Mutating a nanobody against a DUF4313 domain protein

The target is a DUF4313 domain-containing protein from Flavobacteriaceae, or possibly one domain of it: MKIRIRGNSVRFRLTKDEVEILCRTNYIEEITNFPSIDFSYAVGVSDVKELAIDFTNNKIFLHVPEKLIEGWYFNNKVGFSHTAPTNNNRTIDILLEKDFTCLEDRGEDESNNYPNPKSLAN

The starting binder is a nanobody: QVQLQESGGGLVQAGGSLRLSCAASGTTDSISAMGWYRQAPGKEREFVATIVDEDYKRYADSVKGRFTISRDNAKNTVYLQMNSLKPEDTAVYYCAVQLSSNSLPEYWGQGTQVTVSS

Residues are numbered sequentially along each chain, not by an antibody scheme. All structures and binding effects here are computed, and none has been measured.

The target's site spans helix, strand and loop, mixing hydrophobic residues such as Ile21, Tyr27, Val45 and Phe61 with charged ones such as Arg24, Glu29 and Glu66. Of the nanobody's three binding loops, CDR1 lies by target Tyr27 and Glu29, CDR2 by Tyr27 and Val45, and CDR3 along Ile21 to Ile31. Each round mutates the best design so far, called the reference, and is judged against it.

Q: In round 1, what does Tyr56Ser in CDR2 do?

A: The nanobody is far less likely to bind, by the model. Its Tyr56 hydrogen-bonds to the backbone of target Asn26 and Val45 and rests against Tyr27, Gly44, Val45 and Phe61. With serine, no reliable binding arrangement emerges, probably because so small a side chain cannot span this patch.

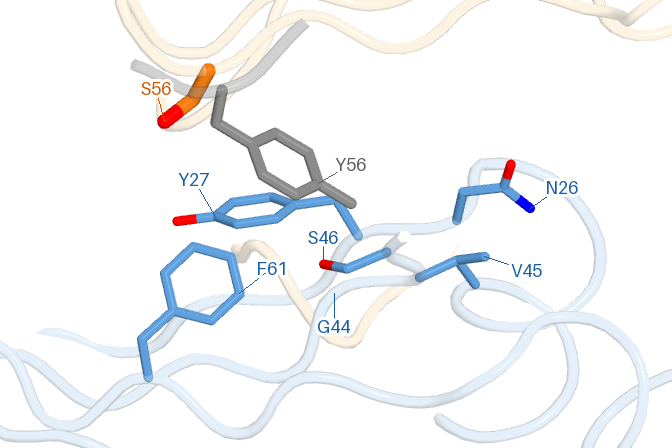
Tyr56Ser overlaid on the reference pose, with the old side chain gray, the new one orange, and target residues including Asn26, Tyr27 and Val45 blue. These views use one predicted model apiece and draw its polar contacts as dashes; only those that persist from model to model count as bonds in the text.

Q: Round 2 makes Arg58Leu in CDR2. What follows?

A: Predicted affinity is higher, and this becomes the reference. Leucine gives up arginine's salt bridge to target Glu66 and its hydrogen bond to the Val45 backbone, but lies against both Asn26 and Val45. Binder Ser100 also loses a backbone hydrogen bond with target Ile31. The added packing may outweigh these losses, though the contacts do not settle it.

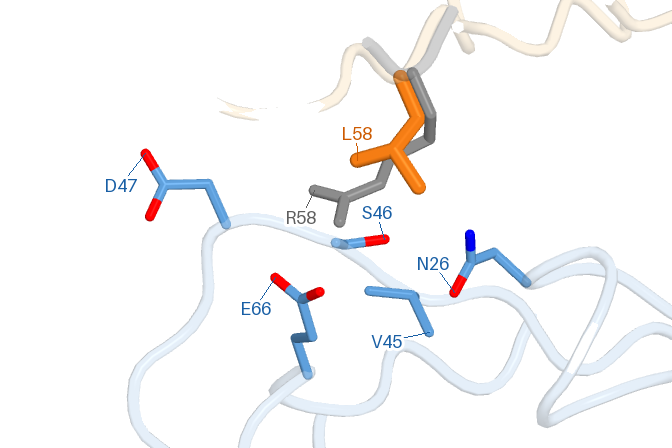
Arg58Leu beside target Asn26, Val45 and Glu66.

Q: How does Ser103Asn in CDR3 fare in round 3?

A: Predicted affinity is about the same, so serine stays. Both side chains touch target Ile28, and the amide finds no new partner.

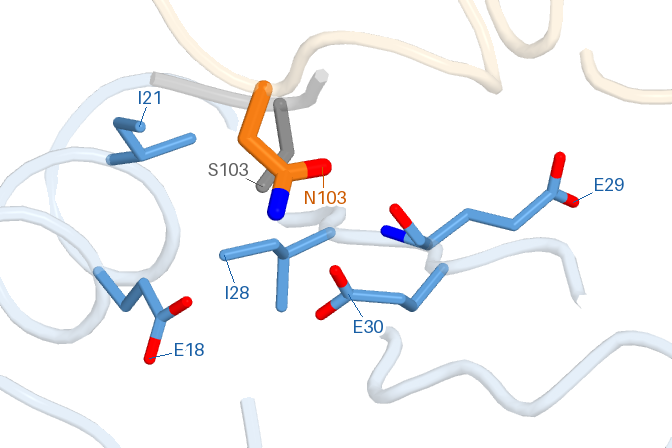
Ser103Asn with target Glu18, Ile28 and Glu29.

Q: What comes of Val52Met, in CDR2, in round 4?

A: The variant is expected to be a much weaker binder and is dropped. Valine sits against target Tyr27, whereas the methionine variant cannot be placed with confidence. The longer chain may not fit beside that ring.

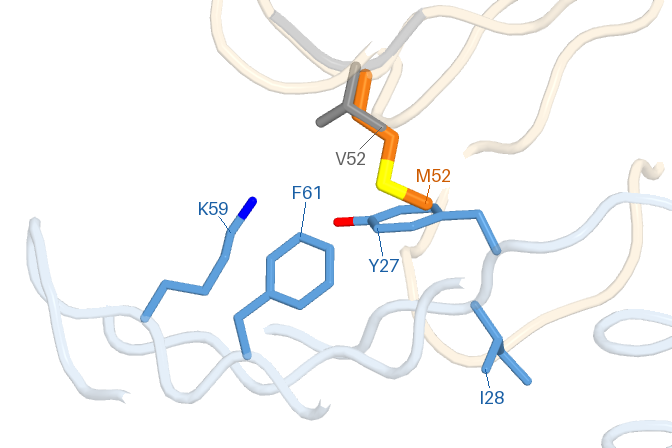
Val52Met overlaid on the reference pose, near target Tyr27, Lys59 and Phe61.

Q: Round 5 tries Tyr56Trp. What is the effect?

A: The modelled interaction gets weaker, and tyrosine stays. Tryptophan keeps the hydrogen bond to the target's Val45 backbone and adds one to Ser46, but loses the bond to the Asn26 backbone and shifts its packing from Val45 to Asn26. Tyrosine's hydroxyl can both donate and accept a hydrogen bond, which may suit this spot better.

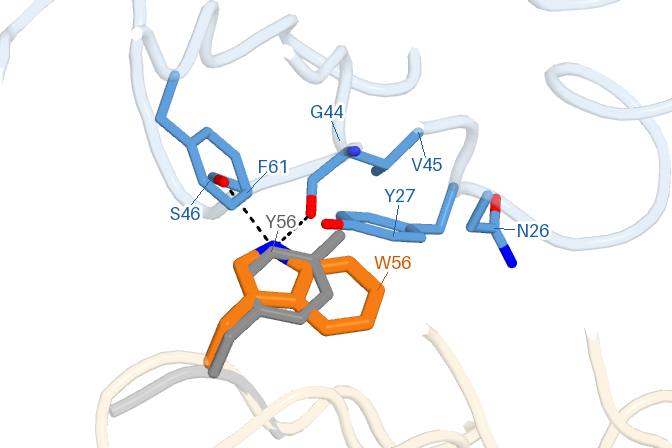
Tyr56Trp among target Asn26, Tyr27, Val45 and Ser46.

Q: In round 6, what happens with Pro105Lys in CDR3?

A: The design is more likely to bind, by the model, and Lys105 joins Leu58 in the reference. Neither proline nor lysine makes lasting contact with the target, so contacts do not explain the gain. Altered loop flexibility or added positive charge near an acidic site might contribute.

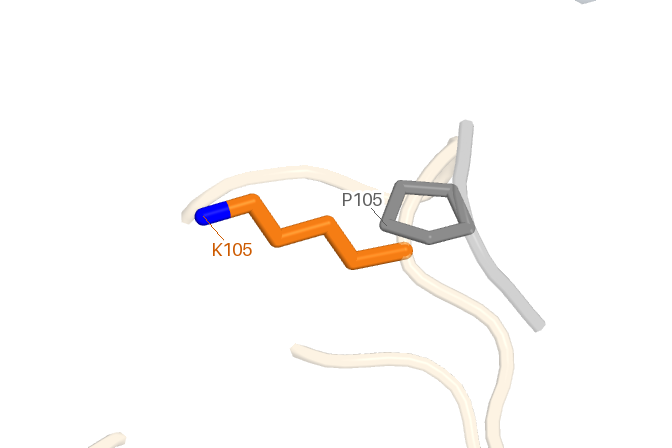
Pro105Lys, with no target residue near enough to show.

Q: What does Ser100Arg in CDR3 bring in round 7?

A: The modelled interaction is essentially unchanged, and the reference stands. A salt bridge replaces the hydrogen bond to target Glu29, and contact with Ile31 persists. Binder Ser32 loses touch with that glutamate, perhaps offsetting any benefit.

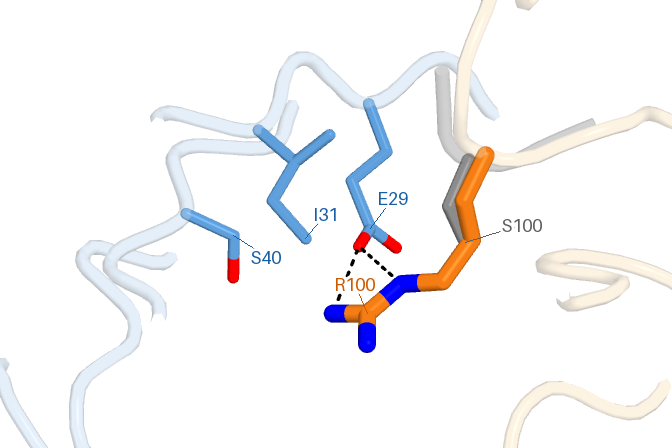
Ser100Arg with target Glu29, Ile31 and Ser40.

Q: Round 8 makes Val52Leu. How does it compare?

A: Predicted affinity is far lower, so valine remains. Leucine still meets target Tyr27, but binder Ser103 loses contact with target Ile28. The extra bulk may shift the nanobody enough to disturb CDR3.

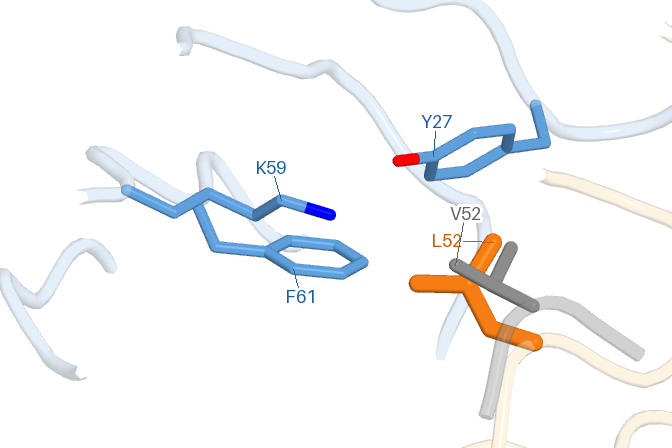
Val52Leu beside target Tyr27, Lys59 and Phe61.

Q: Round 9 combines Leu58Arg in CDR2 with Gln98Arg and Ser103His in CDR3. What results?

A: This design is expected to be a stronger binder and becomes the reference. The restored Arg58 keeps leucine's packing against target Asn26 and Val45, hydrogen-bonds to both, and forms salt bridges with Asp47 and Glu66. Arg98 retains glutamine's hydrogen bonds to target Thr25 and the Tyr27 backbone while also reaching Ile21. His103 keeps serine's contact with target Ile28, trades a hydrogen bond to the Glu29 backbone for one to Glu18, and lies against Glu18 and Glu30.

Elsewhere, binder framework residue Phe47 settles onto target Thr25 and Asn26. Binder Ala33 loses its packing with target Tyr27, binder Ser100 loses its bond to target Glu29, and binder Glu106 nears the like-charged target Glu20. Longer side chains and added positive charge plausibly suit this acidic surface, but no single mutation can be credited.

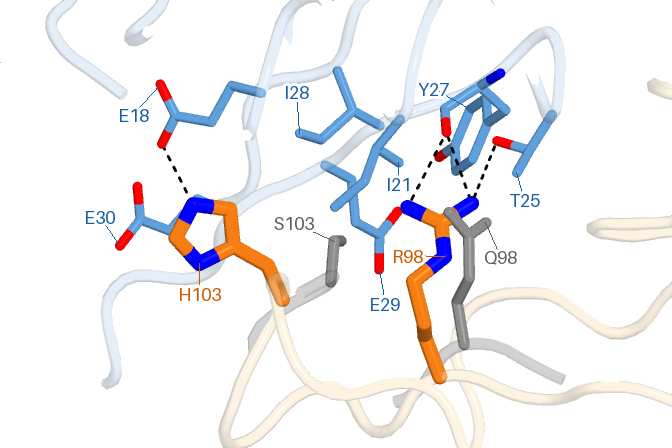
Ser103His and Gln98Arg with target Glu18, Ile21, Thr25, Tyr27, Ile28 and Glu30.

Q: In round 10, what does Leu104Pro in CDR3 do?

A: The modelled interaction gets much weaker, and leucine is kept. It rests on Asp17 and Glu18 of the target's helix, whereas proline only grazes Glu18, Ile21 and Ile28. Binder Ser100 gains contacts, but binder Phe47 leaves target Asn26 and binder Arg58 loses its bond to the target's Val45 backbone. Proline's constrained backbone may reshape the loop and unsettle the wider interface.

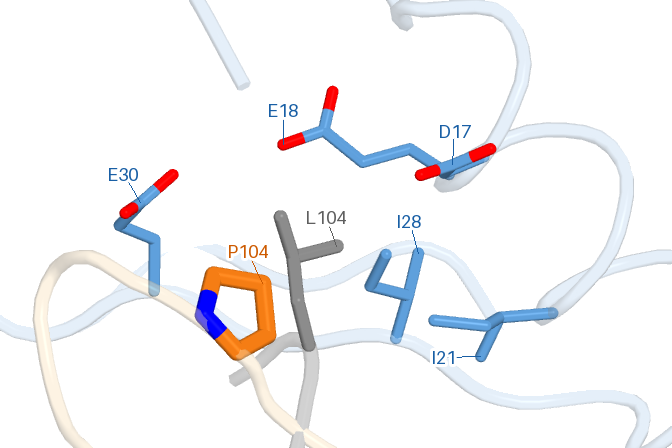
Leu104Pro near target Asp17, Glu18, Ile21 and Ile28.

Q: How does Arg98Val fare in round 11?

A: Binding is far less likely, by the model, so arginine stays. Valine touches target Thr25 but loses Ile21, and its side chain cannot form arginine's hydrogen bonds. Binder Ala33 regains target Tyr27, yet binder Phe47 and Arg58 lose packing around target Asn26. This position seems to need both reach and a polar tip.

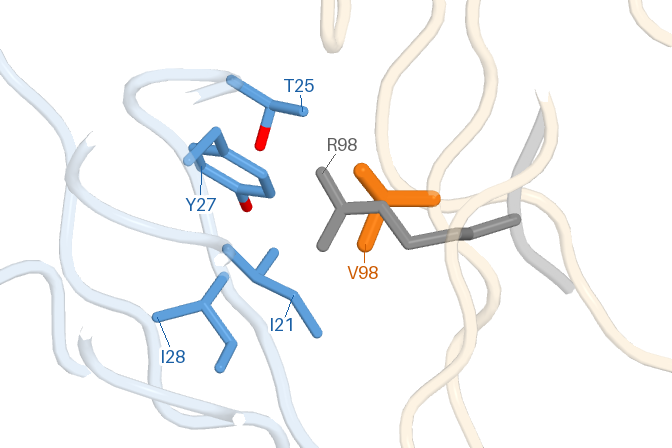
Arg98Val with target Ile21, Thr25 and Tyr27.

Q: Round 12 makes Val52Leu in the current reference. What happens?

A: Predicted affinity is lower, and the mutation is set aside. Either residue contacts target Tyr27, and binder Ser32 and Ala33 even gain contacts with target Glu29 and Tyr27, respectively. The contacts do not explain the drop, though it fits the idea of limited room at position 52.

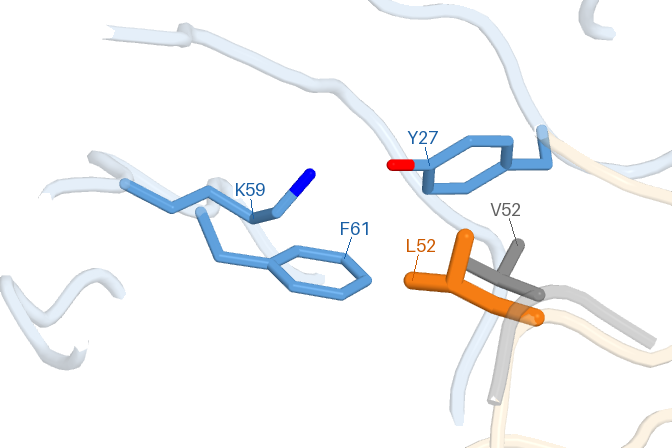
Val52Leu with target Tyr27, Lys59 and Phe61.

Q: What does Tyr56Trp do to this reference in round 13?

A: A weaker binder is expected, so tyrosine is retained. Tryptophan again exchanges the hydrogen bond to the target's Asn26 backbone for one to Ser46. Binder Ala33 picks up target Tyr27, but binder Phe47 parts from target Thr25 and Asn26, and binder Leu104 from target Glu18. The larger ring may change how the nanobody sits.

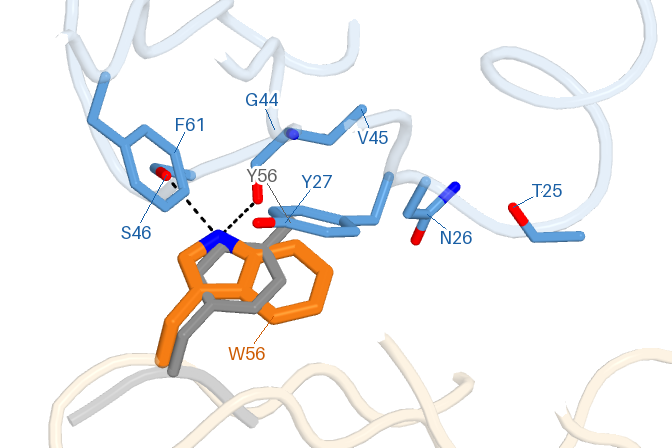
Tyr56Trp near target Thr25, Asn26, Val45 and Ser46.

Q: Round 14 joins Arg58Asn in CDR2 with Arg98Tyr and Glu106Gln in CDR3. What is the outcome?

A: Predicted affinity is much lower, and none is kept. Asn58 holds only a hydrogen bond to target Asn26, with both salt bridges gone. Tyr98 lies against target Ile21 and Thr25 without arginine's hydrogen bonds. Gln106 removes the like-charge pairing with target Glu20 but reduces the Arg24 salt bridge to a hydrogen bond. Lost polar contacts are a likely cause, though each mutation's share is unknown.

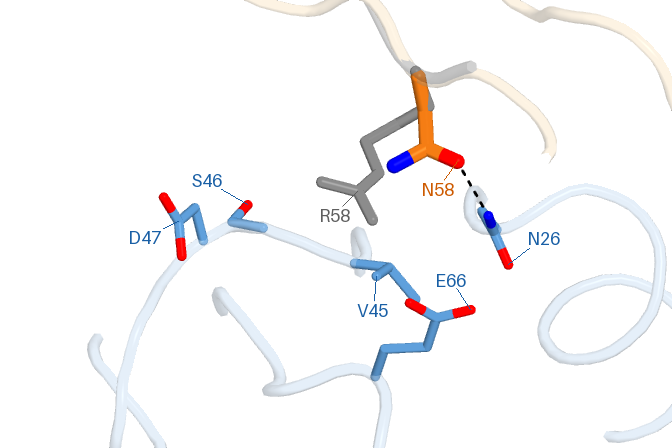
Arg58Asn with target Asn26, Asp47 and Glu66.

Q: In round 15, what follows from Ala33Ser in CDR1 together with Arg58Lys and Glu106Gln?

A: The modelled interaction weakens, leaving the reference in place. Ser33 meets target Tyr27 more fully than alanine does. Lys58 keeps contact with target Asn26 and the Glu66 salt bridge, but loses Val45, Asp47 and the hydrogen bonds. Gln106 only brushes target Arg24 and Thr25. Arginine's broad tip may serve more partners than lysine can, although the lost Arg24 salt bridge could also matter.

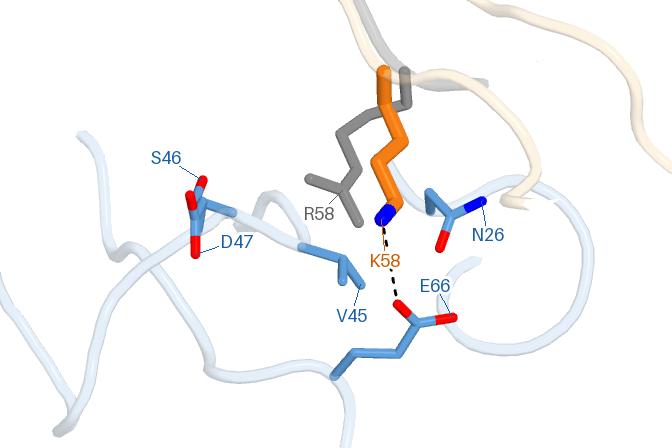
Arg58Lys with target Asn26, Val45, Asp47 and Glu66.

Q: Round 16 makes Ser32Gly in CDR1 with Thr50Ser and Tyr56Glu in CDR2. How does it compare?

A: By the model, this variant is far less likely to bind, and it is discarded. No trustworthy pose is found. In the reference, Ser32 just skims target Glu29, and Thr50 target Thr25 and Asn26. Replacing the well-packed Tyr56 ring with a charge is therefore the main suspect, in line with round 1, but it is not isolated here.

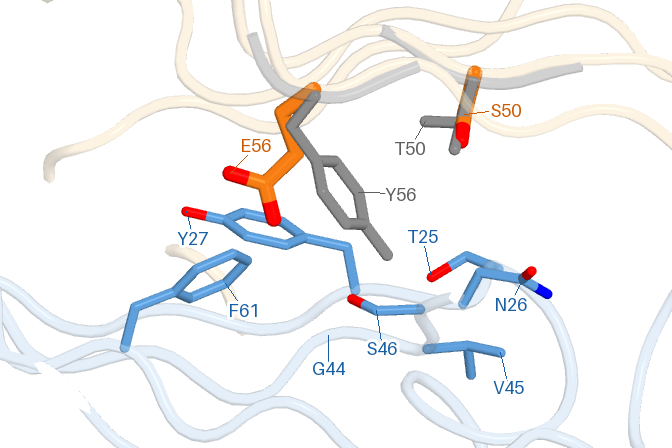
Tyr56Glu and Thr50Ser overlaid on the reference pose, near target Thr25, Asn26, Tyr27 and Val45.

The best design overall comes from round 9, with a confidently modelled interface and far higher predicted affinity than the start. It carries Gln98Arg, Ser103His and Pro105Lys, with position 58 back at arginine.

Its sequence is: QVQLQESGGGLVQAGGSLRLSCAASGTTDSISAMGWYRQAPGKEREFVATIVDEDYKRYADSVKGRFTISRDNAKNTVYLQMNSLKPEDTAVYYCAVRLSSNHLKEYWGQGTQVTVSS

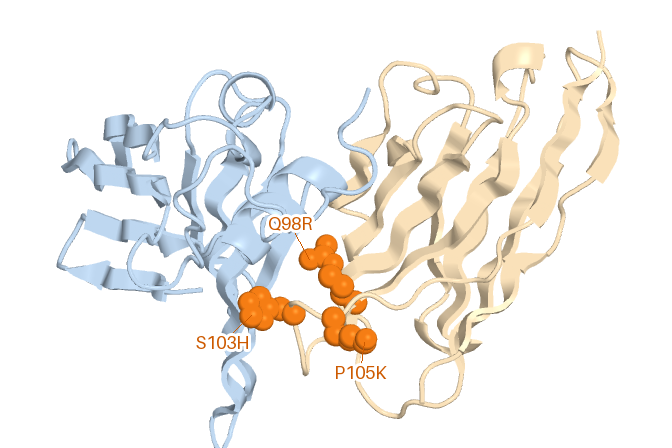
The final complex, with the target pale blue, the binder pale orange and side chains that differ from the start as orange spheres.

Against this target, the predictions favor a CDR2 with compact Val52 against target Tyr27, and Tyr56 combining ring packing with hydrogen bonds to the target's backbone. Position 58 appears to benefit from packing against target Asn26 and Val45. Leucine outperforms arginine there in the starting design, while arginine in the best design makes that packing and also reaches target Asp47 and Glu66.

In CDR3, the favored combination is a long hydrogen-bond donor at 98, histidine at 103 near target Glu18 and Ile28, leucine at 104 on the helix, and lysine at 105. Binder Glu106 pairs with target Arg24, though its value is never tested alone. The predictions argue against longer side chains at 52, replacing Tyr56, valine at 98, proline at 104, and combinations that strip away the salt bridges.